# Designing a Minibinder for a Hemerythrin-Like Protein

The target is a bacterial hemerythrin-like domain-containing protein, or possibly one domain of it.

Target sequence: METISNYLASDHRQCDDYFAMAEEFAAKQDWPATTASFEQFHSAMAHHFGMEEQVLFPAFERETGNTMGPTRMMRMEHEQMRDLFTHMAAAVAAQDADEYAGLSETLLIMLQQHNLKEEQVLYPMSDQALGARVPELLKQMKEAPGSAG

Starting binder, 63 residues: QPVDKEELEELVEEALEAGMDAEDIEMVMPLDDPKMQRIFVKVLKQQLPKLKKKKKKKKKKKQ

Co-folded model of the target and the binder:
Amino acid sequence: METISNYLASDHRQCDDYFAMAEEFAAKQDWPATTASFEQFHSAMAHHFGMEEQVLFPAFERETGNTMGPTRMMRMEHEQMRDLFTHMAAAVAAQDADEYAGLSETLLIMLQQHNLKEEQVLYPMSDQALGARVPELLKQMKEAPGSAG
Amino acid sequence: QPVDKEELEELVEEALEAGMDAEDIEMVMPLDDPKMQRIFVKVLKQQLPKLKKKKKKKKKKKQ
Repeated sequence: METISNYLASDHRQCDDYFAMAEEFAAKQDWPATTASFEQFHSAMAHHFGMEEQVLFPAFERETGNTMGPTRMMRMEHEQMRDLFTHMAAAVAAQDADEYAGLSETLLIMLQQHNLKEEQVLYPMSDQALGARVPELLKQMKEAPGSAG
Repeated sequence: QPVDKEELEELVEEALEAGMDAEDIEMVMPLDDPKMQRIFVKVLKQQLPKLKKKKKKKKKKKQ
């Protein structure tokens, strides 16, 4: 049965794969491939954040009556990562391998910790809290546009 | 409905000992929100067997 936990964790794995591809090409200093693969990664992350920010987080907040807990923390971390994406895009455009490598090391740690919080706490709590509404929410998430920012 | 706070605290202690990150727990525990705490109790009960299995596998690999 498809759940919030398994659907979004699977999307995390897809985003991880795109990140790893961009890392591989940047390490080889293959800038055309790095540009293409980083844009693919960035787009996948924007889509992932869009599903959460437009569908999951509002549904969780409405159901629990709480906007100051896990979803607030995840929204704050999304903004921190968006800032990293902007700097990484600039490093790719400048073909600055050392700057990109440093930013990507920071992002890897932040992303791993962020995804773990969601997979261990927020997603299972969402499945419990939202119950029979989960199939409808998954449909809405699959239809949600990616975050443009 | 009130939460069994003693049960919640015991589950949290077990989760930390089994390797759950304290930061994960801190997303929920400071809220003092009974509905959130009831949901979290159910989640911890589901996750604890999985965490304990992962910890046992880690110990075997280290040996």

The target's site is mostly helical. Pro70, Met73, Val121 and Met125 form a hydrophobic patch, bordered by polar residues including Glu63, Asn66, Lys117, Gln120 and Gln128. The binder meets it mainly with helices 2 and 3.

Every complex here is a computed model, and every outcome is a prediction rather than a measurement. Each variant makes one substitution in the binder and is compared with the running best, initially the starting design.

## 1. Val28Ile

Binder Val28, in helix 2, rests against target Met125. What does one more carbon do?

Prediction: The modelled interaction gets weaker. Isoleucine touches target Pro70 and Val121 instead, while neighbouring binder residues lose contacts, suggesting that the extra bulk shifts helix 2.

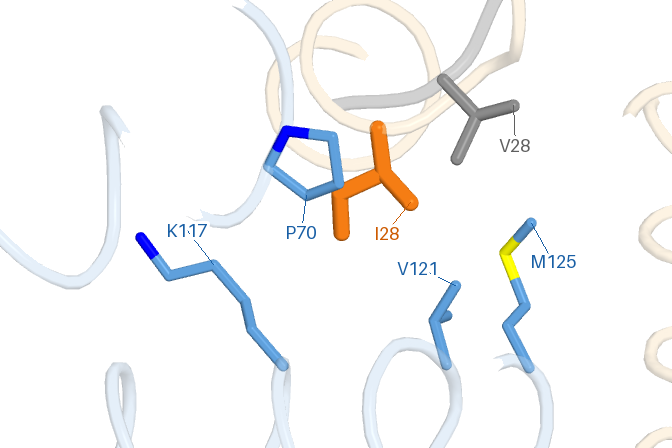
Val28Ile, old side chain gray and new orange, with target Pro70, Lys117, Val121 and Met125 in blue. Throughout, dashed lines are the polar contacts of just the one model drawn; a bond that most other predictions lack is treated as absent in the text.

## 2. Val43Ile

In helix 3, binder Val43 touches target Pro124 and Met125. How does isoleucine fare here?

Prediction: It greatly underperforms in silico. The binder cannot be placed reliably, so there are no contacts to explain why.

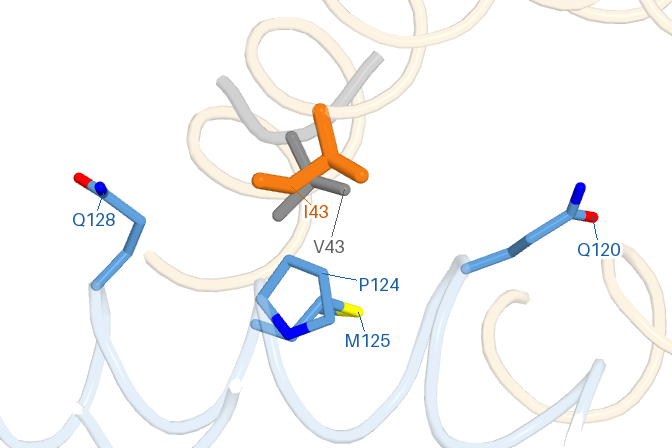
Val43Ile near target Pro124, Met125 and Gln128.

## 3. Leu31Phe

Binder Leu31, in helix 2, lies against Gly69 in a target loop. What if it becomes aromatic?

Prediction: Modelled binding is about the same. Phenylalanine makes no lasting contact, so leucine's probably contributes little.

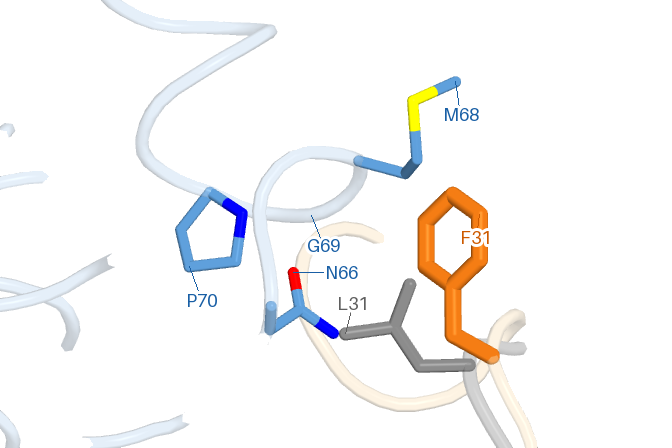
Leu31Phe beside target Asn66, Met68, Gly69 and Pro70.

## 4. Asp24Ser

Binder Asp24, in helix 2, touches target Lys117 and Val121. What happens with a small, neutral serine?

Prediction: The modelled interaction gets much stronger, and this variant becomes the running best. Serine touches only Lys117, while binder Asp21 now meets target Leu116 and forms a backbone hydrogen bond to target Gln120. Removing a charge beside hydrophobic Val121 may lower the cost of shedding water and let the adjoining binder loop settle.

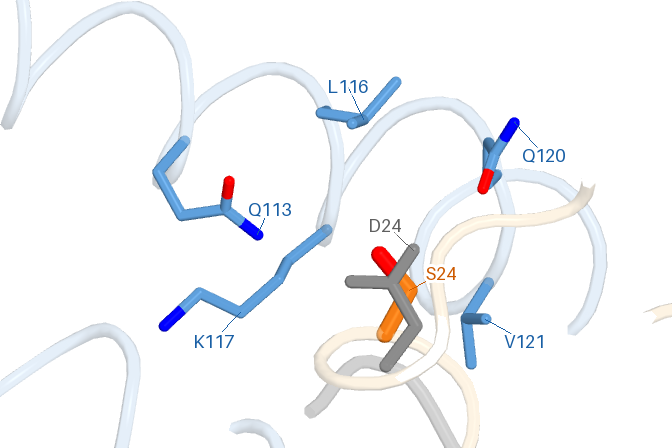
Asp24Ser with target Leu116, Lys117, Gln120 and Val121.

## 5. Phe40Tyr

Binder Phe40, in helix 3, covers target Val121 and Met125. What does adding a hydroxyl do?

Prediction: It is predicted to impair binding. Both contacts persist, and binder Ser24 gains a hydrogen bond to target Gln120, but the hydroxyl is probably costly to bury against nonpolar side chains.

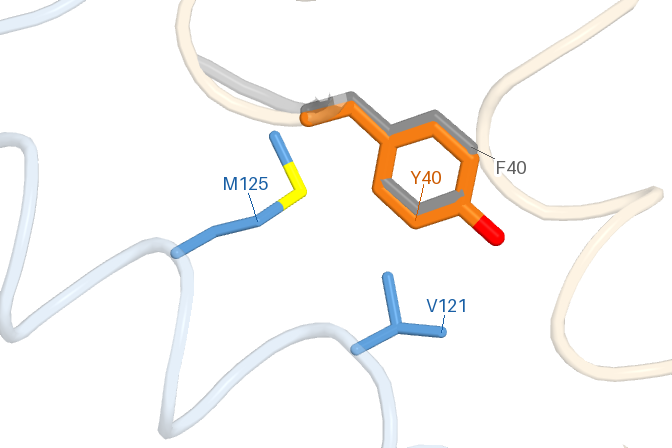
Phe40Tyr with target Val121 and Met125.

## 6. Lys5Met

Binder Lys5, in helix 1, has no regular partner on the target. Does methionine change anything?

Prediction: The variant performs similarly in silico. Methionine also stays off the interface, and the loss of a hydrogen bond between binder Gln46 and target Gln128 appears to cost little.

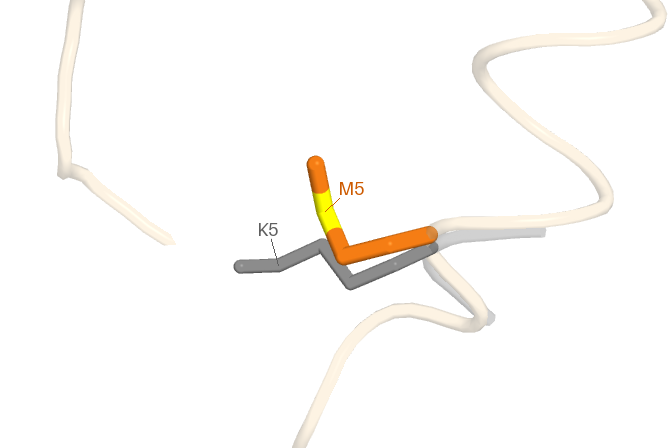
Lys5Met, with no target residue close enough to draw.

## 7. Glu23Asp

Binder Glu23, in helix 2, forms a hydrogen bond with target Gln113 and a salt bridge with target Lys117. What if the acid is shortened?

Prediction: Expected binding holds level. Aspartate merely grazes Lys117, suggesting that those polar bonds add little, perhaps because water competes for them.

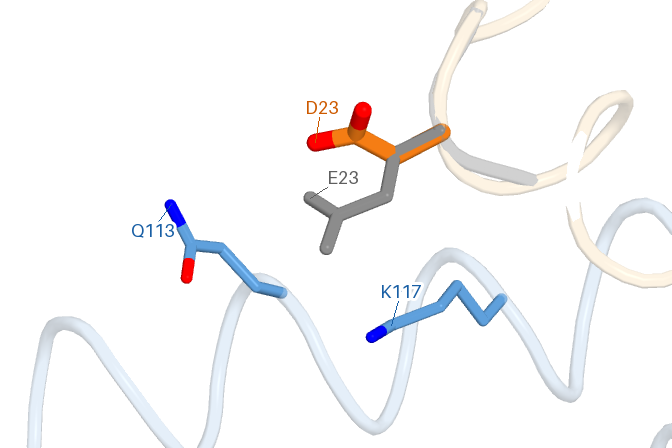
Glu23Asp with target Gln113 and Lys117.

## 8. Phe40Glu

What if glutamate replaces binder Phe40 against target Val121 and Met125?

Prediction: This is predicted to weaken binding severely. No dependable bound arrangement emerges, plausibly because a charge now faces the hydrophobic surface that the ring covered.

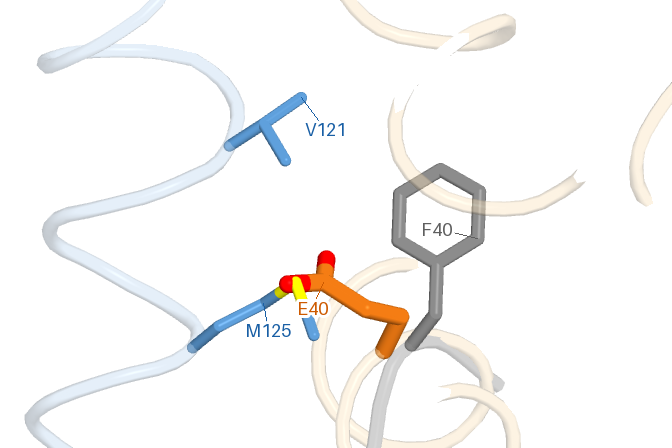
Phe40Glu laid onto the earlier design's pose, with target Val121 and Met125.

## 9. Val28Phe

Binder Val28 still touches target Met125. How does a large aromatic ring compare?

Prediction: The variant underperforms in silico. Phenylalanine keeps Met125 and reaches target Pro70, Val121 and Leu122, and helix 3 gains contacts with target Gln128. However, binder Met27, Leu31 and Asp33 lose contacts. As with isoleucine, added bulk seems to unseat the neighbours.

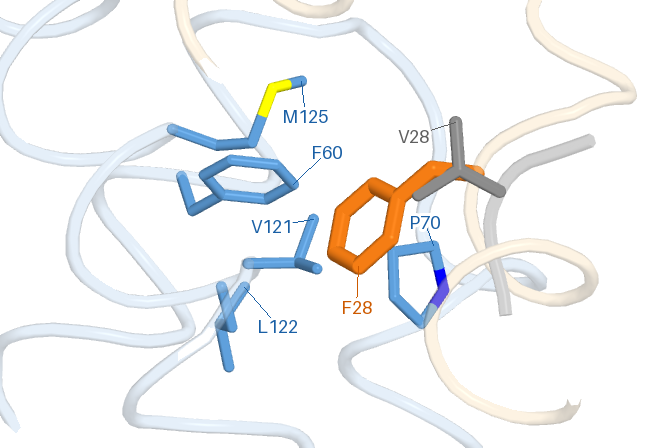
Val28Phe among target Phe60, Pro70, Val121, Leu122 and Met125.

## 10. Phe40His

Histidine offers a smaller, polar ring. How does it do in place of binder Phe40, on target Val121 and Met125?

Prediction: The modelled interaction gets much weaker. Histidine only brushes Met125, and binder Asp33 loses its hydrogen bond to target Asn66. New contacts from binder Ser24 and Val28 apparently cannot replace the lost hydrophobic packing.

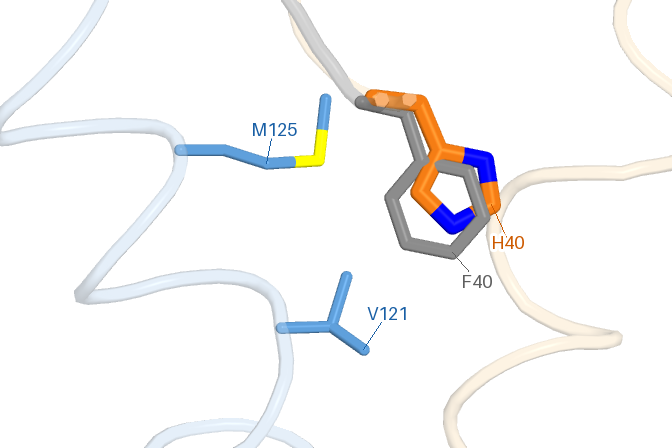
Phe40His with target Val121 and Met125.

## 11. Val43Ile

With Ser24 in the binder, its Val43 touches target Pro124, Met125 and Gln128. What does isoleucine do in this setting?

Prediction: It is again predicted to impair binding greatly. Isoleucine keeps only Pro124 and Met125. Binder Val28 and Met36 gain contacts, but hydrogen bonds to target Gln120 and Asn66 disappear, suggesting that one extra carbon shifts the whole binder.

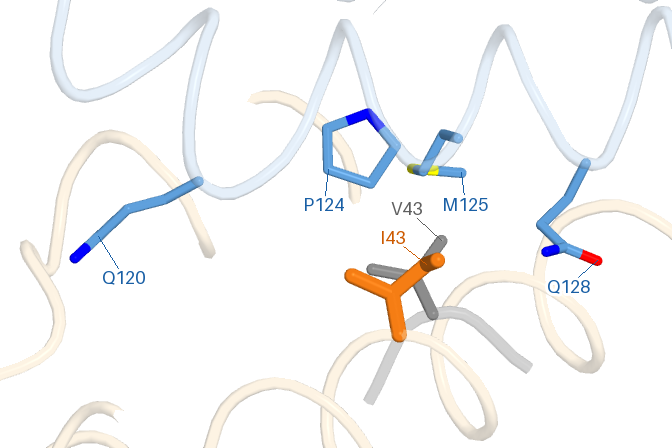
Val43Ile with target Gln120, Pro124, Met125 and Gln128.

## 12. Asp21Leu

Binder Asp21, in the loop before helix 2, touches target Leu116 and hydrogen-bonds to target Gln113 and, through its backbone, Gln120. What does leucine do here?

Prediction: It is predicted to improve binding, and the variant becomes the running best. Leucine keeps the backbone bond and lies against Gln113 and Leu116, where a nonpolar side chain probably fits better than a charge. Binder Met20 now touches target Gln120, and binder Ser24 leaves target Lys117 to hydrogen-bond with that glutamine.

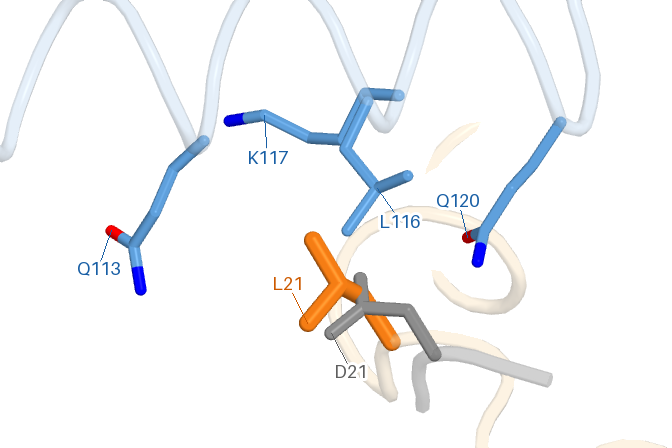
Asp21Leu with target Gln113, Leu116, Lys117 and Gln120.

## 13. Leu31Gln

Binder Leu31 now contacts target Met68 and Gly69. What if it turns polar?

Prediction: Modelled binding hardly changes. Glutamine only skims the target loop, again suggesting that this position bears little load.

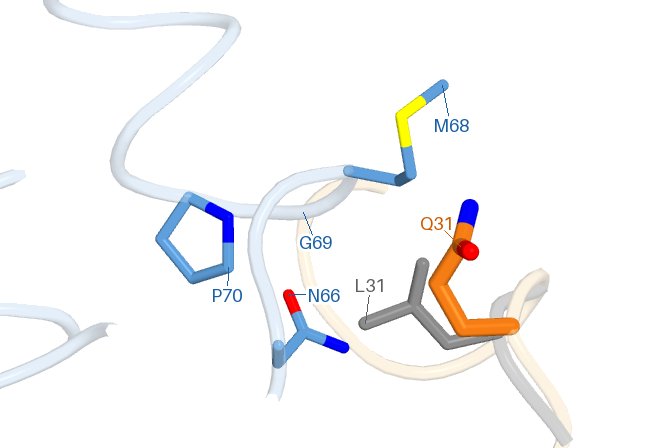
Leu31Gln beside target Asn66, Met68 and Gly69.

## 14. Glu23Asp

Binder Glu23 retains its salt bridge to target Lys117 but now sits near the like charge of target Glu77. How does aspartate compare?

Prediction: The two are about even in silico. Aspartate touches Lys117 without a salt bridge, and the bridge from binder Lys35 to target Glu63 also goes. Reduced repulsion may offset these losses, or all may be minor.

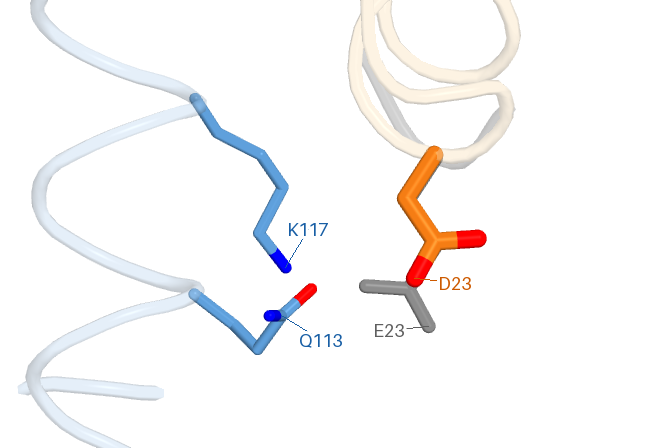
Glu23Asp near target Gln113 and Lys117.

## 15. Val41Ile

Binder Val41, in helix 3, makes no consistent contact with the target. What follows from enlarging it?

Prediction: The modelled interaction stays much the same. Isoleucine finds no target partner either, and the salt bridge from binder Lys35 to target Glu63 again seems dispensable, vanishing without clear cost.

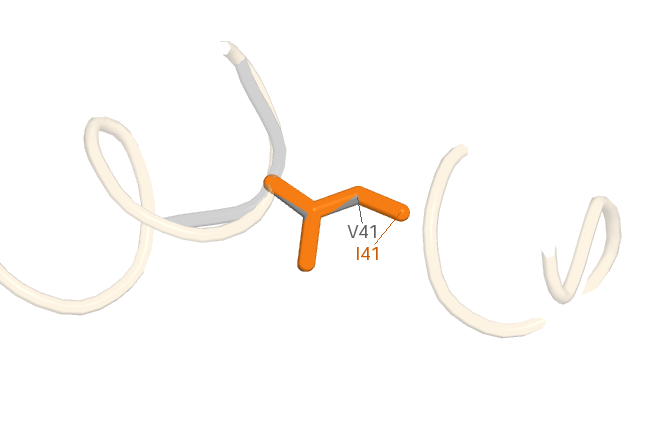
Val41Ile, with no target residue near enough to show.

## 16. Glu10Arg

Binder Glu10, in helix 1, lies outside the interface. Does reversing its charge matter?

Prediction: Computed binding is essentially unchanged, probably because arginine also stays clear of the target.

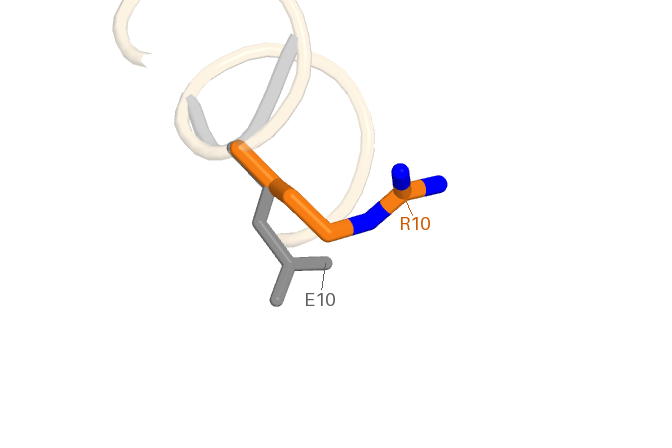
Glu10Arg, with no target residue within drawing range.

## 17. Met27Tyr

Binder Met27, in helix 2, nestles among target Pro70, Met73, Lys117 and Val121. What does tyrosine bring?

Prediction: The modelled interaction gets far weaker. Tyrosine keeps those partners, adds target Met74 and hydrogen-bonds to the target backbone at Lys117 and Leu122, so the contacts do not explain the result. A rigid ring may be strained where flexible methionine fits.

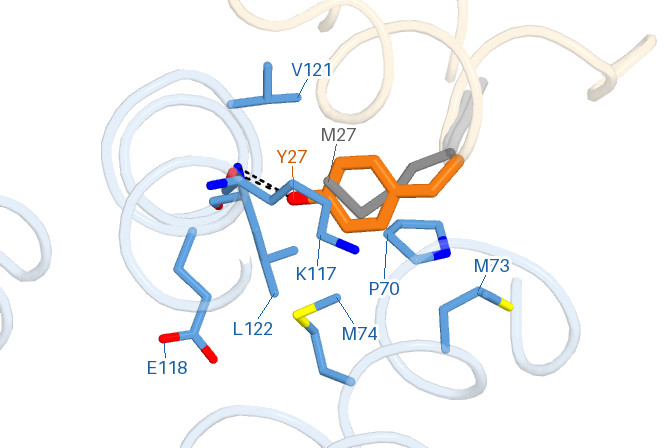
Met27Tyr among target Pro70, Met73, Met74, Lys117, Val121 and Leu122.

## The final design

The overall best carries Asp24Ser and Asp21Leu. It far outperforms the starting design in silico, and its interface is modelled with confidence.

Final sequence: QPVDKEELEELVEEALEAGMLAESIEMVMPLDDPKMQRIFVKVLKQQLPKLKKKKKKKKKKKQ

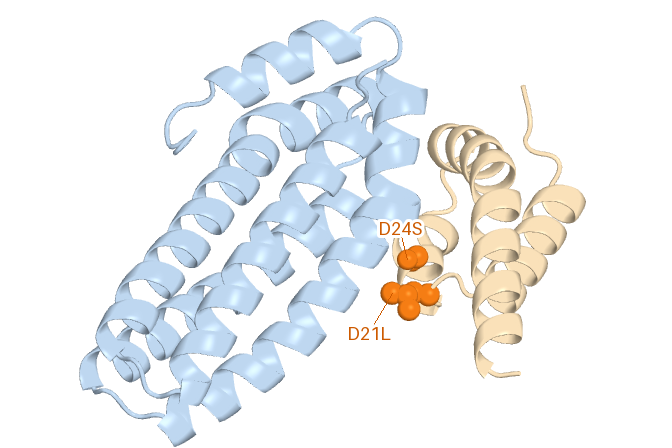
The final complex, target pale blue and binder pale orange, with binder Leu21 and Ser24 as orange spheres.

## What does this target want from a binder?

The predictions favor a closely fitted hydrophobic centre: flexible Met27, nonpolar aromatic Phe40, and small Val28 and Val43 on the binder, covering target Pro70, Met73, Val121, Pro124 and Met125. Binder Met36 and Ile39 also pack here, though no variant tests them.

Near target Leu116 and Gln120, the models prefer uncharged side chains to aspartate, with leucine at binder position 21 and small, polar serine at 24. Binder positions 23 and 31 tolerate the substitutions tried, as do 5, 10 and 41, off the interface.

The predictions argue against polarity or charge at binder position 40 and extra bulk at 27, 28 or 43, even when the larger side chain adds contacts.